# A minibinder against a SnoaL-like domain protein

The target was a SnoaL-like domain-containing protein from Actinomycetes. Its site consisted mainly of exposed β-strands, together with neighbouring loops and helices. The binder had 77 residues, with a short N-terminal strand followed by two helices and their connecting loops.

Target sequence: MTTTTRTDLEIVSGLYEAFGVRDLDTIRAAIAPDFTMTQTDRLPWGGTHRGPDGFFGFLGTLLSHLEPTLEIEALYDAGDHIVEVGHTTGTVLAHGNTFRLREIHTWTLRDGLVTSYHVYVDTPAMTAALRGETVTAE

Starting binder: MDYLLLRPLDEGSPEADRAIRRLLRYLERLDENGGDDDDFDEELADLARDVARAVRRARRRQRDRRRRRRRDRRRRR

Backbone model:
Amino acid sequence: MTTTTRTDLEIVSGLYEAFGVRDLDTIRAAIAPDFTMTQTDRLPWGGTHRGPDGFFGFLGTLLSHLEPTLEIEALYDAGDHIVEVGHTTGTVLAHGNTFRLREIHTWTLRDGLVTSYHVYVDTPAMTAALRGETVTAE
Amino acid sequence: MDYLLLRPLDEGSPEADRAIRRLLRYLERLDENGGDDDDFDEELADLARDVARAVRRARRRQRDRRRRRRRDRRRRR
């Protein structure tokens, strides 16, 4: 009867915190076995990534290119999705240039575990950043 | 803006709900129309800003309600 059950919003918020400090154990524990992560395959870290190992493959590729920080403006429970809007900011490791780009994340959960994660970003601008341009967008 | 200190809303917000639904409908059409067409255009950026604005307003209303409750308790002494 007495359980400490986190809301879906609290779970996703906790994932952003864990990502920020690179707490991989916390991240792995929150991801369902049938999890998928998607982003355009036009980016080096994009495509469809499956399960916890797929997510860490995505994360490893992303962090090999960027040192990013997420500036969250809203994290909202829409019922069928948790939606994040804000900006991704940071540096491109190969060139040292900076970026700040608008982004959107959507998440779904089942039984307290994350089942999907989709990332939207200005792909032409991110590609320009990866080639060495400093990119800033509202 | 410190993303680690994000505070959830105590209540829903009709404005935020509407803005989120418009954003999600747009994303659904984007995903259906190309699969690979994920250029982040001005309309998507505007929808994201609308969501952020709506959520900020809802948080402000929540803070104001908390302040009023504290004032009311002090006046009842």

All structures and outcomes here were predicted by computation, and none was checked by experiment. Each variant was made from and compared with the incumbent, the best design up to that point, and its replacements were kept only if it did better. Replacements always refer to the binder.

## The first helix and its neighbours

Should L24K and R49L be adopted, the prediction ran, the target would be held more weakly. Binder L24 had packed against target H81 and V83. Lysine turned instead to target A78 and D80, taking over a hydrogen bond and salt bridge previously made by binder R21, so hydrophobic packing was apparently spent for little polar gain. Binder R49L removed a positive charge near target R102, but the pair still fell short.

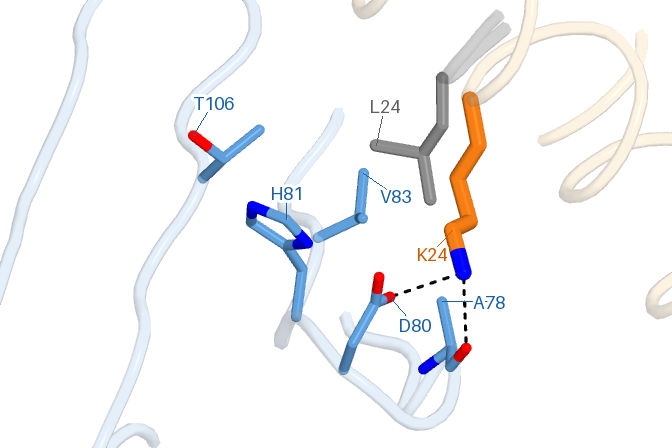
Binder L24K near target A78, D80, H81 and V83, with the old side chain gray, the new one orange and target residues blue. Here and below, any dashes link polar atoms that lie close in one sampled model; the description keeps to bonds found in a majority of the models.

According to the prediction, A16G with L27F made the binder far worse at holding the target. Binder A16 had rested on target Y76, and binder L27 on target Y120. The variant could not be placed reliably, so its contacts were unknown. Glycine may have loosened the helix, or phenylalanine may have crowded the interface.

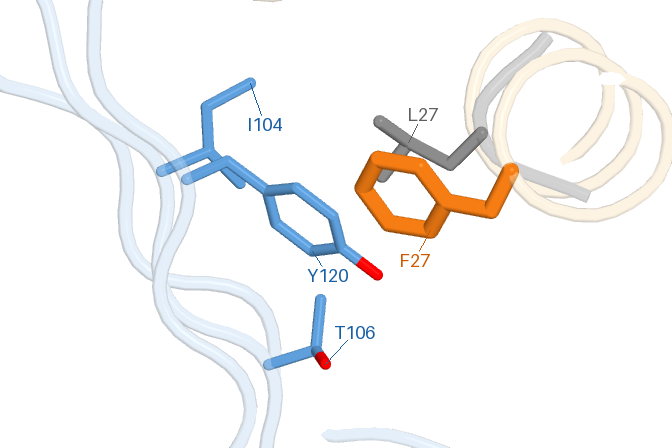
Binder L27F with target I104, T106 and Y120.

Due to D17S and I20P, the modelled interaction was severely undermined. Binder D17 had hydrogen-bonded to target Y76, whereas serine kept no stable contact. Proline at binder position 20 still met target Y76 but lost the isoleucine's reach to target V83, and the binder shifted. Proline lacks the amide hydrogen a helix needs, which made it a plausible culprit.

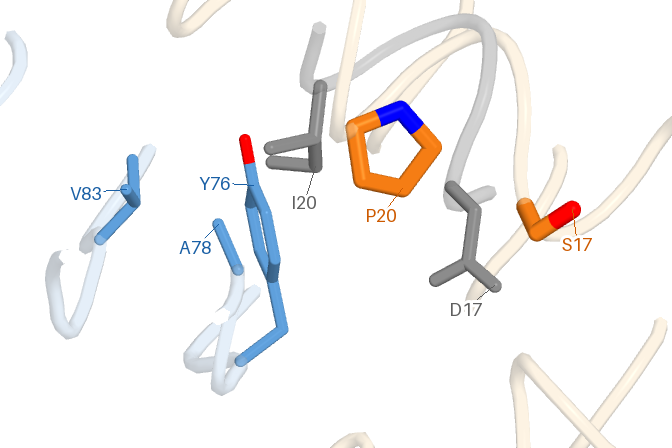
Binder I20P and D17S with target Y76, A78 and V83.

With L24S and V55I, the binder was expected to bind much less tightly. Serine hydrogen-bonded to target H81 but gave up the leucine's packing there and on target V83, and binder R21 lost its links to target A78 and D80. Isoleucine at binder position 55 met target A74 and Y76 just as valine had, so suspicion fell on the serine.

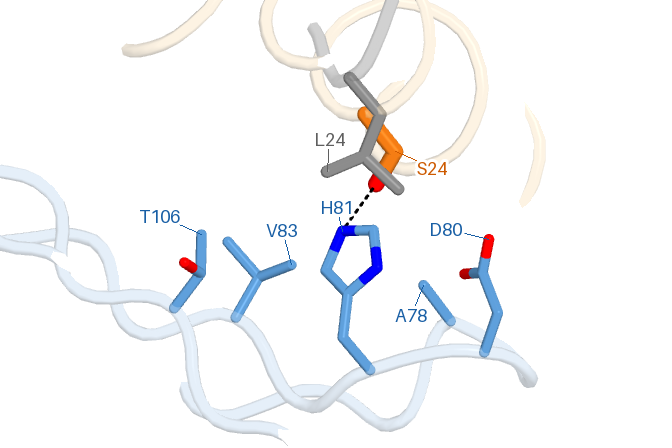
Binder L24S with target A78, D80, H81, V83 and T106.

## The paired helices and the N-terminal segment

The L27V and A48W variant probably bound about as strongly as the incumbent, going by the model. Valine kept the contact with target Y120. Tryptophan extended the alanine's footprint on target R102 and I104 to V85, G86 and H87, and hydrogen-bonded to the target backbone. Losses elsewhere, including that of binder Y3 on target I72, may have offset the extra surface.

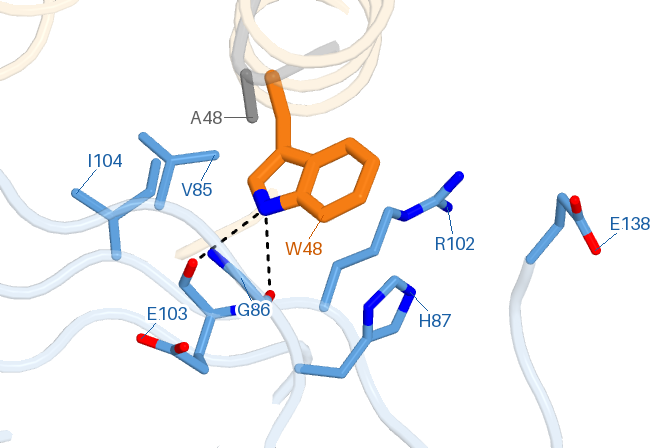
Binder A48W with target V85, G86, H87, R102, E103 and I104.

Should L24H and A48G be adopted, the model indicated, the target would be held far more weakly. Histidine lay against target A78 instead of H81 and V83, while glycine lost the alanine's packing on target R102 and I104. Both helices thus gave up nonpolar contact. New backbone hydrogen bonds from binder D2 to target P68 and L70 did not rescue the variant.

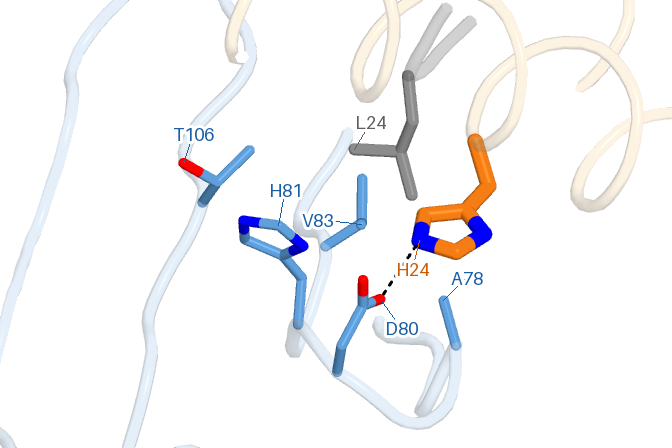
Binder L24H with target A78, D80, H81, V83 and T106.

According to the prediction, Y3D with L24P left the binder much worse at holding the target, with no trustworthy arrangement of the complex. Binder Y3 had lain on target Y16 and I72, a surface poorly suited to a small charged group. Proline both removed the leucine facing target H81 and V83 and probably disrupted the first helix.

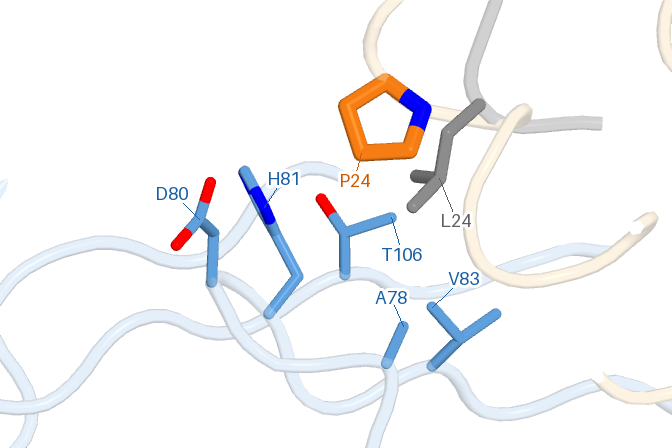
Binder L24P with target A78, D80, H81, V83 and T106.

Due to L9F and A16W, the computed interaction was badly undermined. Binder L9 and A16 had both packed on target Y76. Tryptophan stayed there, but phenylalanine moved to target E10, and binder Y3 and L6 lost contacts with target I72 and L75. Two larger rings may have been more than the space around the tyrosine could take.

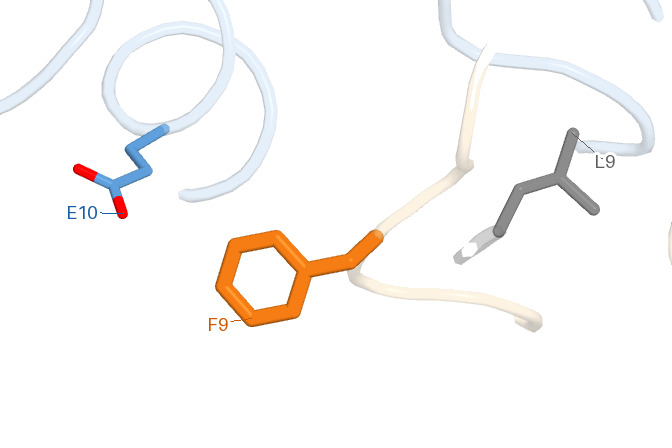
Binder L9F with target E10, the old binder laid onto the new pose.

With L4N and D17Y, the binder was expected to bind about as tightly. Binder L4 had only grazed target E17, and asparagine made no lasting contact. Tyrosine at binder position 17 merely brushed target Y76 and A78, so the aspartate's hydrogen bond to Y76 appeared dispensable.

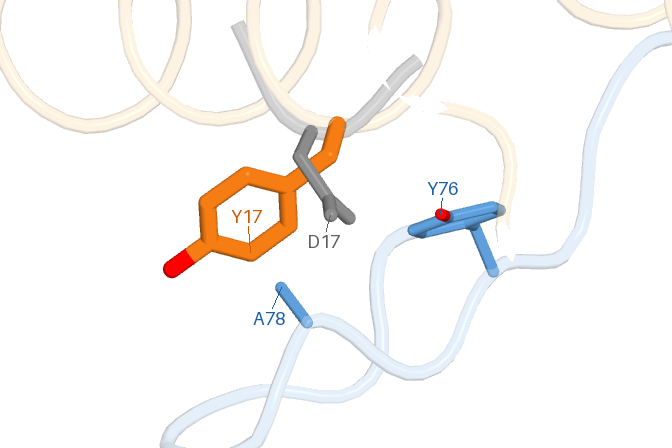
Binder D17Y with target Y76 and A78.

The D2R and V55F variant was predicted to bind more strongly, and it became the incumbent. Binder D2 had lacked a stable contact, whereas R2 packed on target T69 and made backbone hydrogen bonds to target P68 and L70, pairing like an added strand. Aspartate had made these bonds in the L24H and A48G variant, so they did not require arginine. Phenylalanine offered target A74 and Y76 a broader nonpolar face than valine. Either replacement could have supplied the gain.

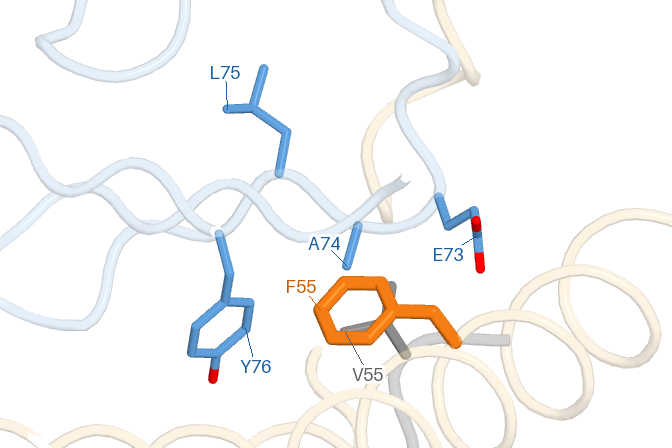
Binder V55F with target E73, A74, L75 and Y76.

## The loops and adjoining helix positions

Should E11V and R60E be adopted, the target would be held about equally tightly, by the model's estimate. Neither binder position engaged the target consistently before or after, which probably explained why removing one charge and reversing another mattered so little.

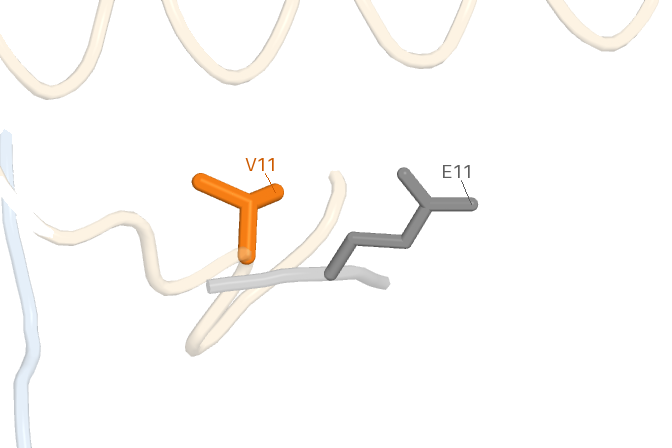
Binder E11V, the old binder laid onto the new pose, with no target residue close enough to draw.

According to the prediction, L6R with F40Q made the binder worse at holding the target. Binder F40 had covered target R102, I104, Y120, V121 and D122, but glutamine held none of them. Arginine lost the packing of binder L6 on target I72 and scarcely reached E73. The binder shifted, and its L24 and L27 came off target V83 and Y120, suggesting that a hydrophobic anchor had gone.

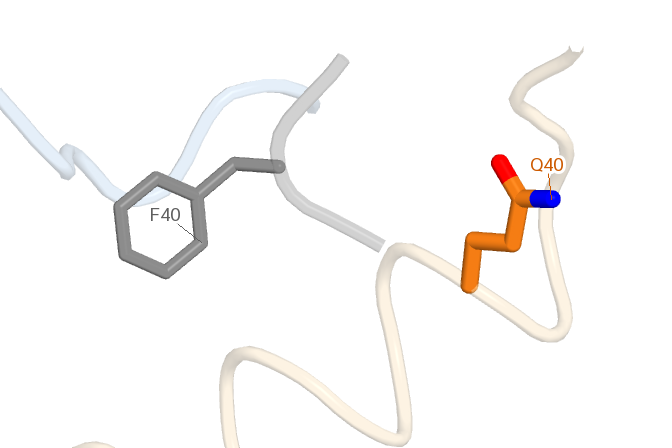
Binder F40Q, the old binder laid onto the new pose, with no target residue close enough to draw.

Due to D37Y and F40I, the contacts changed, but the predicted strength was essentially undisturbed. Isoleucine covered much the same patch as phenylalanine and added a backbone hydrogen bond to target V121. Binder position 37, previously just within reach of target R42, now packed on target Y120. Beside the glutamine result, this suggested that binder position 40 needed nonpolar bulk, though not necessarily a ring.

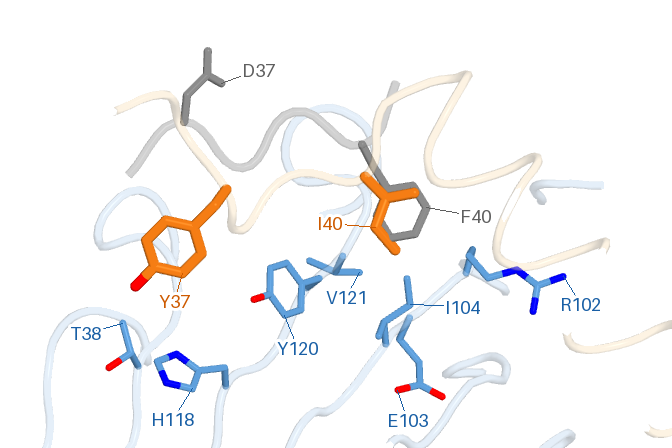
Binder F40I and D37Y with target R102, E103, I104, Y120 and V121.

With M1R and L24F, the binder was expected to bind far less tightly. Binder M1 had packed on target F19 and P68. Arginine instead sat near the like charge of target R22, and binder R2 and L4 lost backbone bonds to target P68 and L70. Phenylalanine kept target H81 but missed V83, so hydrophobicity alone seemed insufficient at binder position 24.

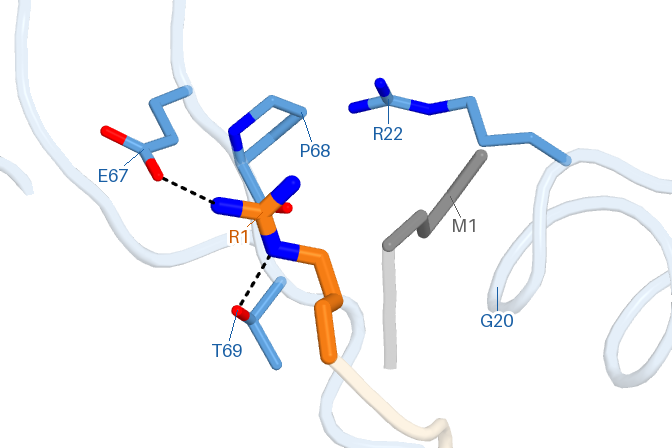
Binder M1R with target G20, R22, P68 and T69.

The D31V and D36T variant probably bound as strongly as the incumbent, according to the model. Valine could not keep the hydrogen bond from binder D31 to target Y120, and threonine lost only a glancing contact with target T40. Neither interaction appeared to contribute much.

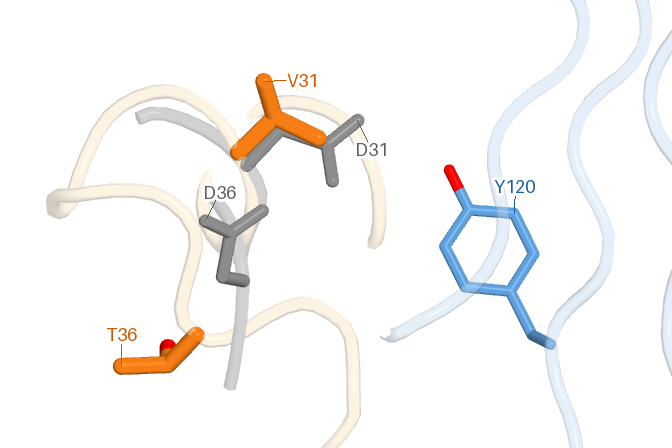
Binder D31V and D36T with target Y120.

## The strand and the helix faces

Should L4M and R49Q be adopted, the predicted hold on the target would be about equally tight. Methionine kept the leucine's packing on target E71 and its backbone bond to target L70, but not the bond to I72. Glutamine hydrogen-bonded to target R102, which binder R49 had hardly reached. A small loss and a small gain may have cancelled.

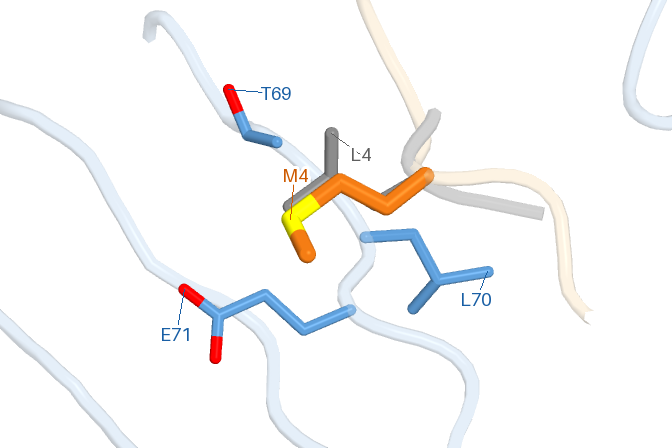
Binder L4M with target T69, L70 and E71.

According to the prediction, D31R with R49A made the binder no better or worse at holding the target. Arginine hydrogen-bonded to target Y120 as aspartate had, despite the opposite charge. Alanine at binder position 49 remained only marginally in contact with target R102. Both positions seemed permissive.

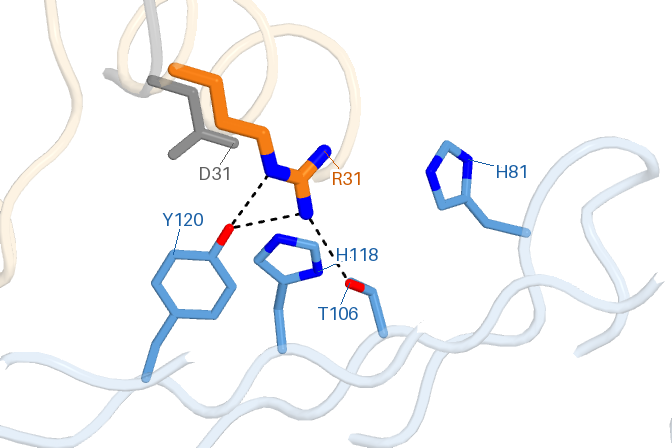
Binder D31R with target H81, T106, H118 and Y120.

Due to R2E and L24A, the modelled interaction was heavily undermined. Glutamate kept the backbone bond to target L70 but lost the one to P68, along with the packing on T69. Alanine was too short to reach target H81 and V83 and only skimmed A78. The strand and the first helix therefore lost contact together.

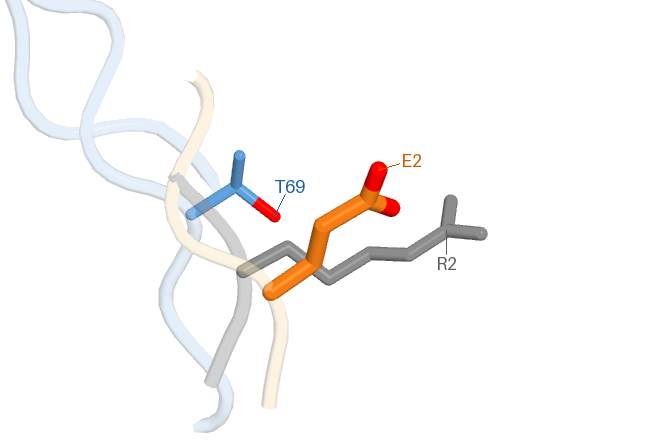
Binder R2E with target T69.

With L6P and I20A, the binder was expected to bind more tightly, and both replacements were kept. Proline, here in a loop, stayed on target I72 but left E73. Alanine stayed on target Y76 but left V83. Meanwhile binder L5 settled on target S13, and binder L9 and S13 regained contact with target Y76. A stiffer loop or a smaller helix side chain may have eased this seating, though the two were not tested separately.

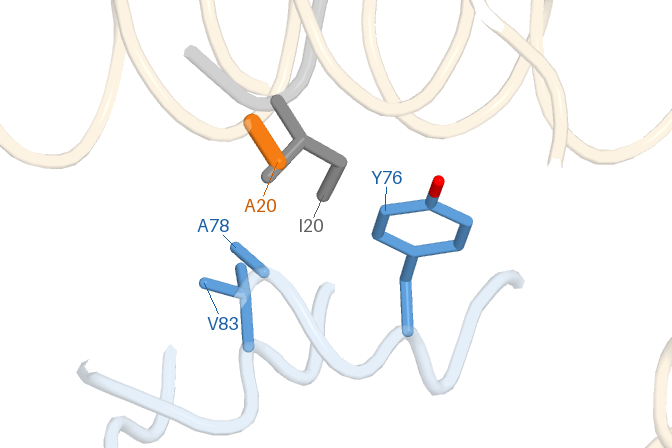
Binder I20A with target Y76, A78 and V83.

## The resulting design

This last variant was the best overall, carrying D2R, L6P, I20A and V55F. It was predicted to bind better than the starting design, and its interface was modelled with confidence.

Final binder: MRYLLPRPLDEGSPEADRAARRLLRYLERLDENGGDDDDFDEELADLARDVARAFRRARRRQRDRRRRRRRDRRRRR

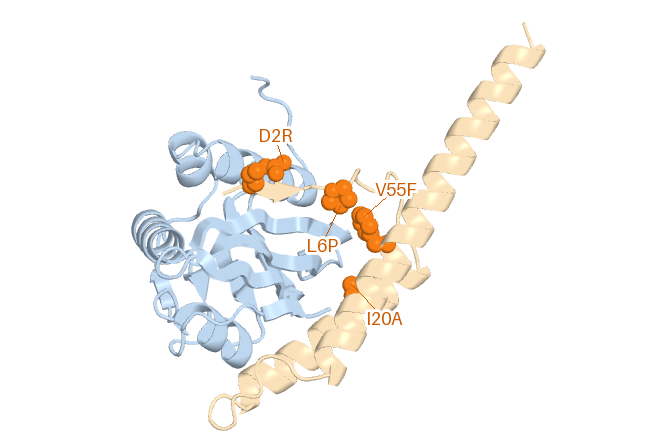
The whole final complex, with the target pale blue, the binder pale orange and side chains that differ from the start as orange spheres.

## What the target wanted from a binder

The predictions favoured backbone pairing of binder positions 2 and 4 with target P68, L70 and I72, flanked by nonpolar contacts from binder M1, Y3, L5 and P6. Around target Y76, they favoured leucine at binder position 9, alanines at 16 and 20, and phenylalanine at 55. Since replacements always came in pairs, these individual preferences remained inferences.

The most consistent preference was for leucine at binder position 24, against target H81, V83 and, in the final design, T106. Every variant with lysine, serine, histidine, proline, phenylalanine or alanine there was predicted to bind worse. The patch around target I104 and Y120 suited phenylalanine or isoleucine at binder position 40 and leucine or valine at 27. Binder position 48 accepted alanine or tryptophan, while 17, 31 and 49 tolerated varied chemistry.

The predictions argued against proline or glycine within the helices, polar residues in place of hydrophobic anchors, added bulk at binder positions 9 and 16 together, and a positive side chain near target R22.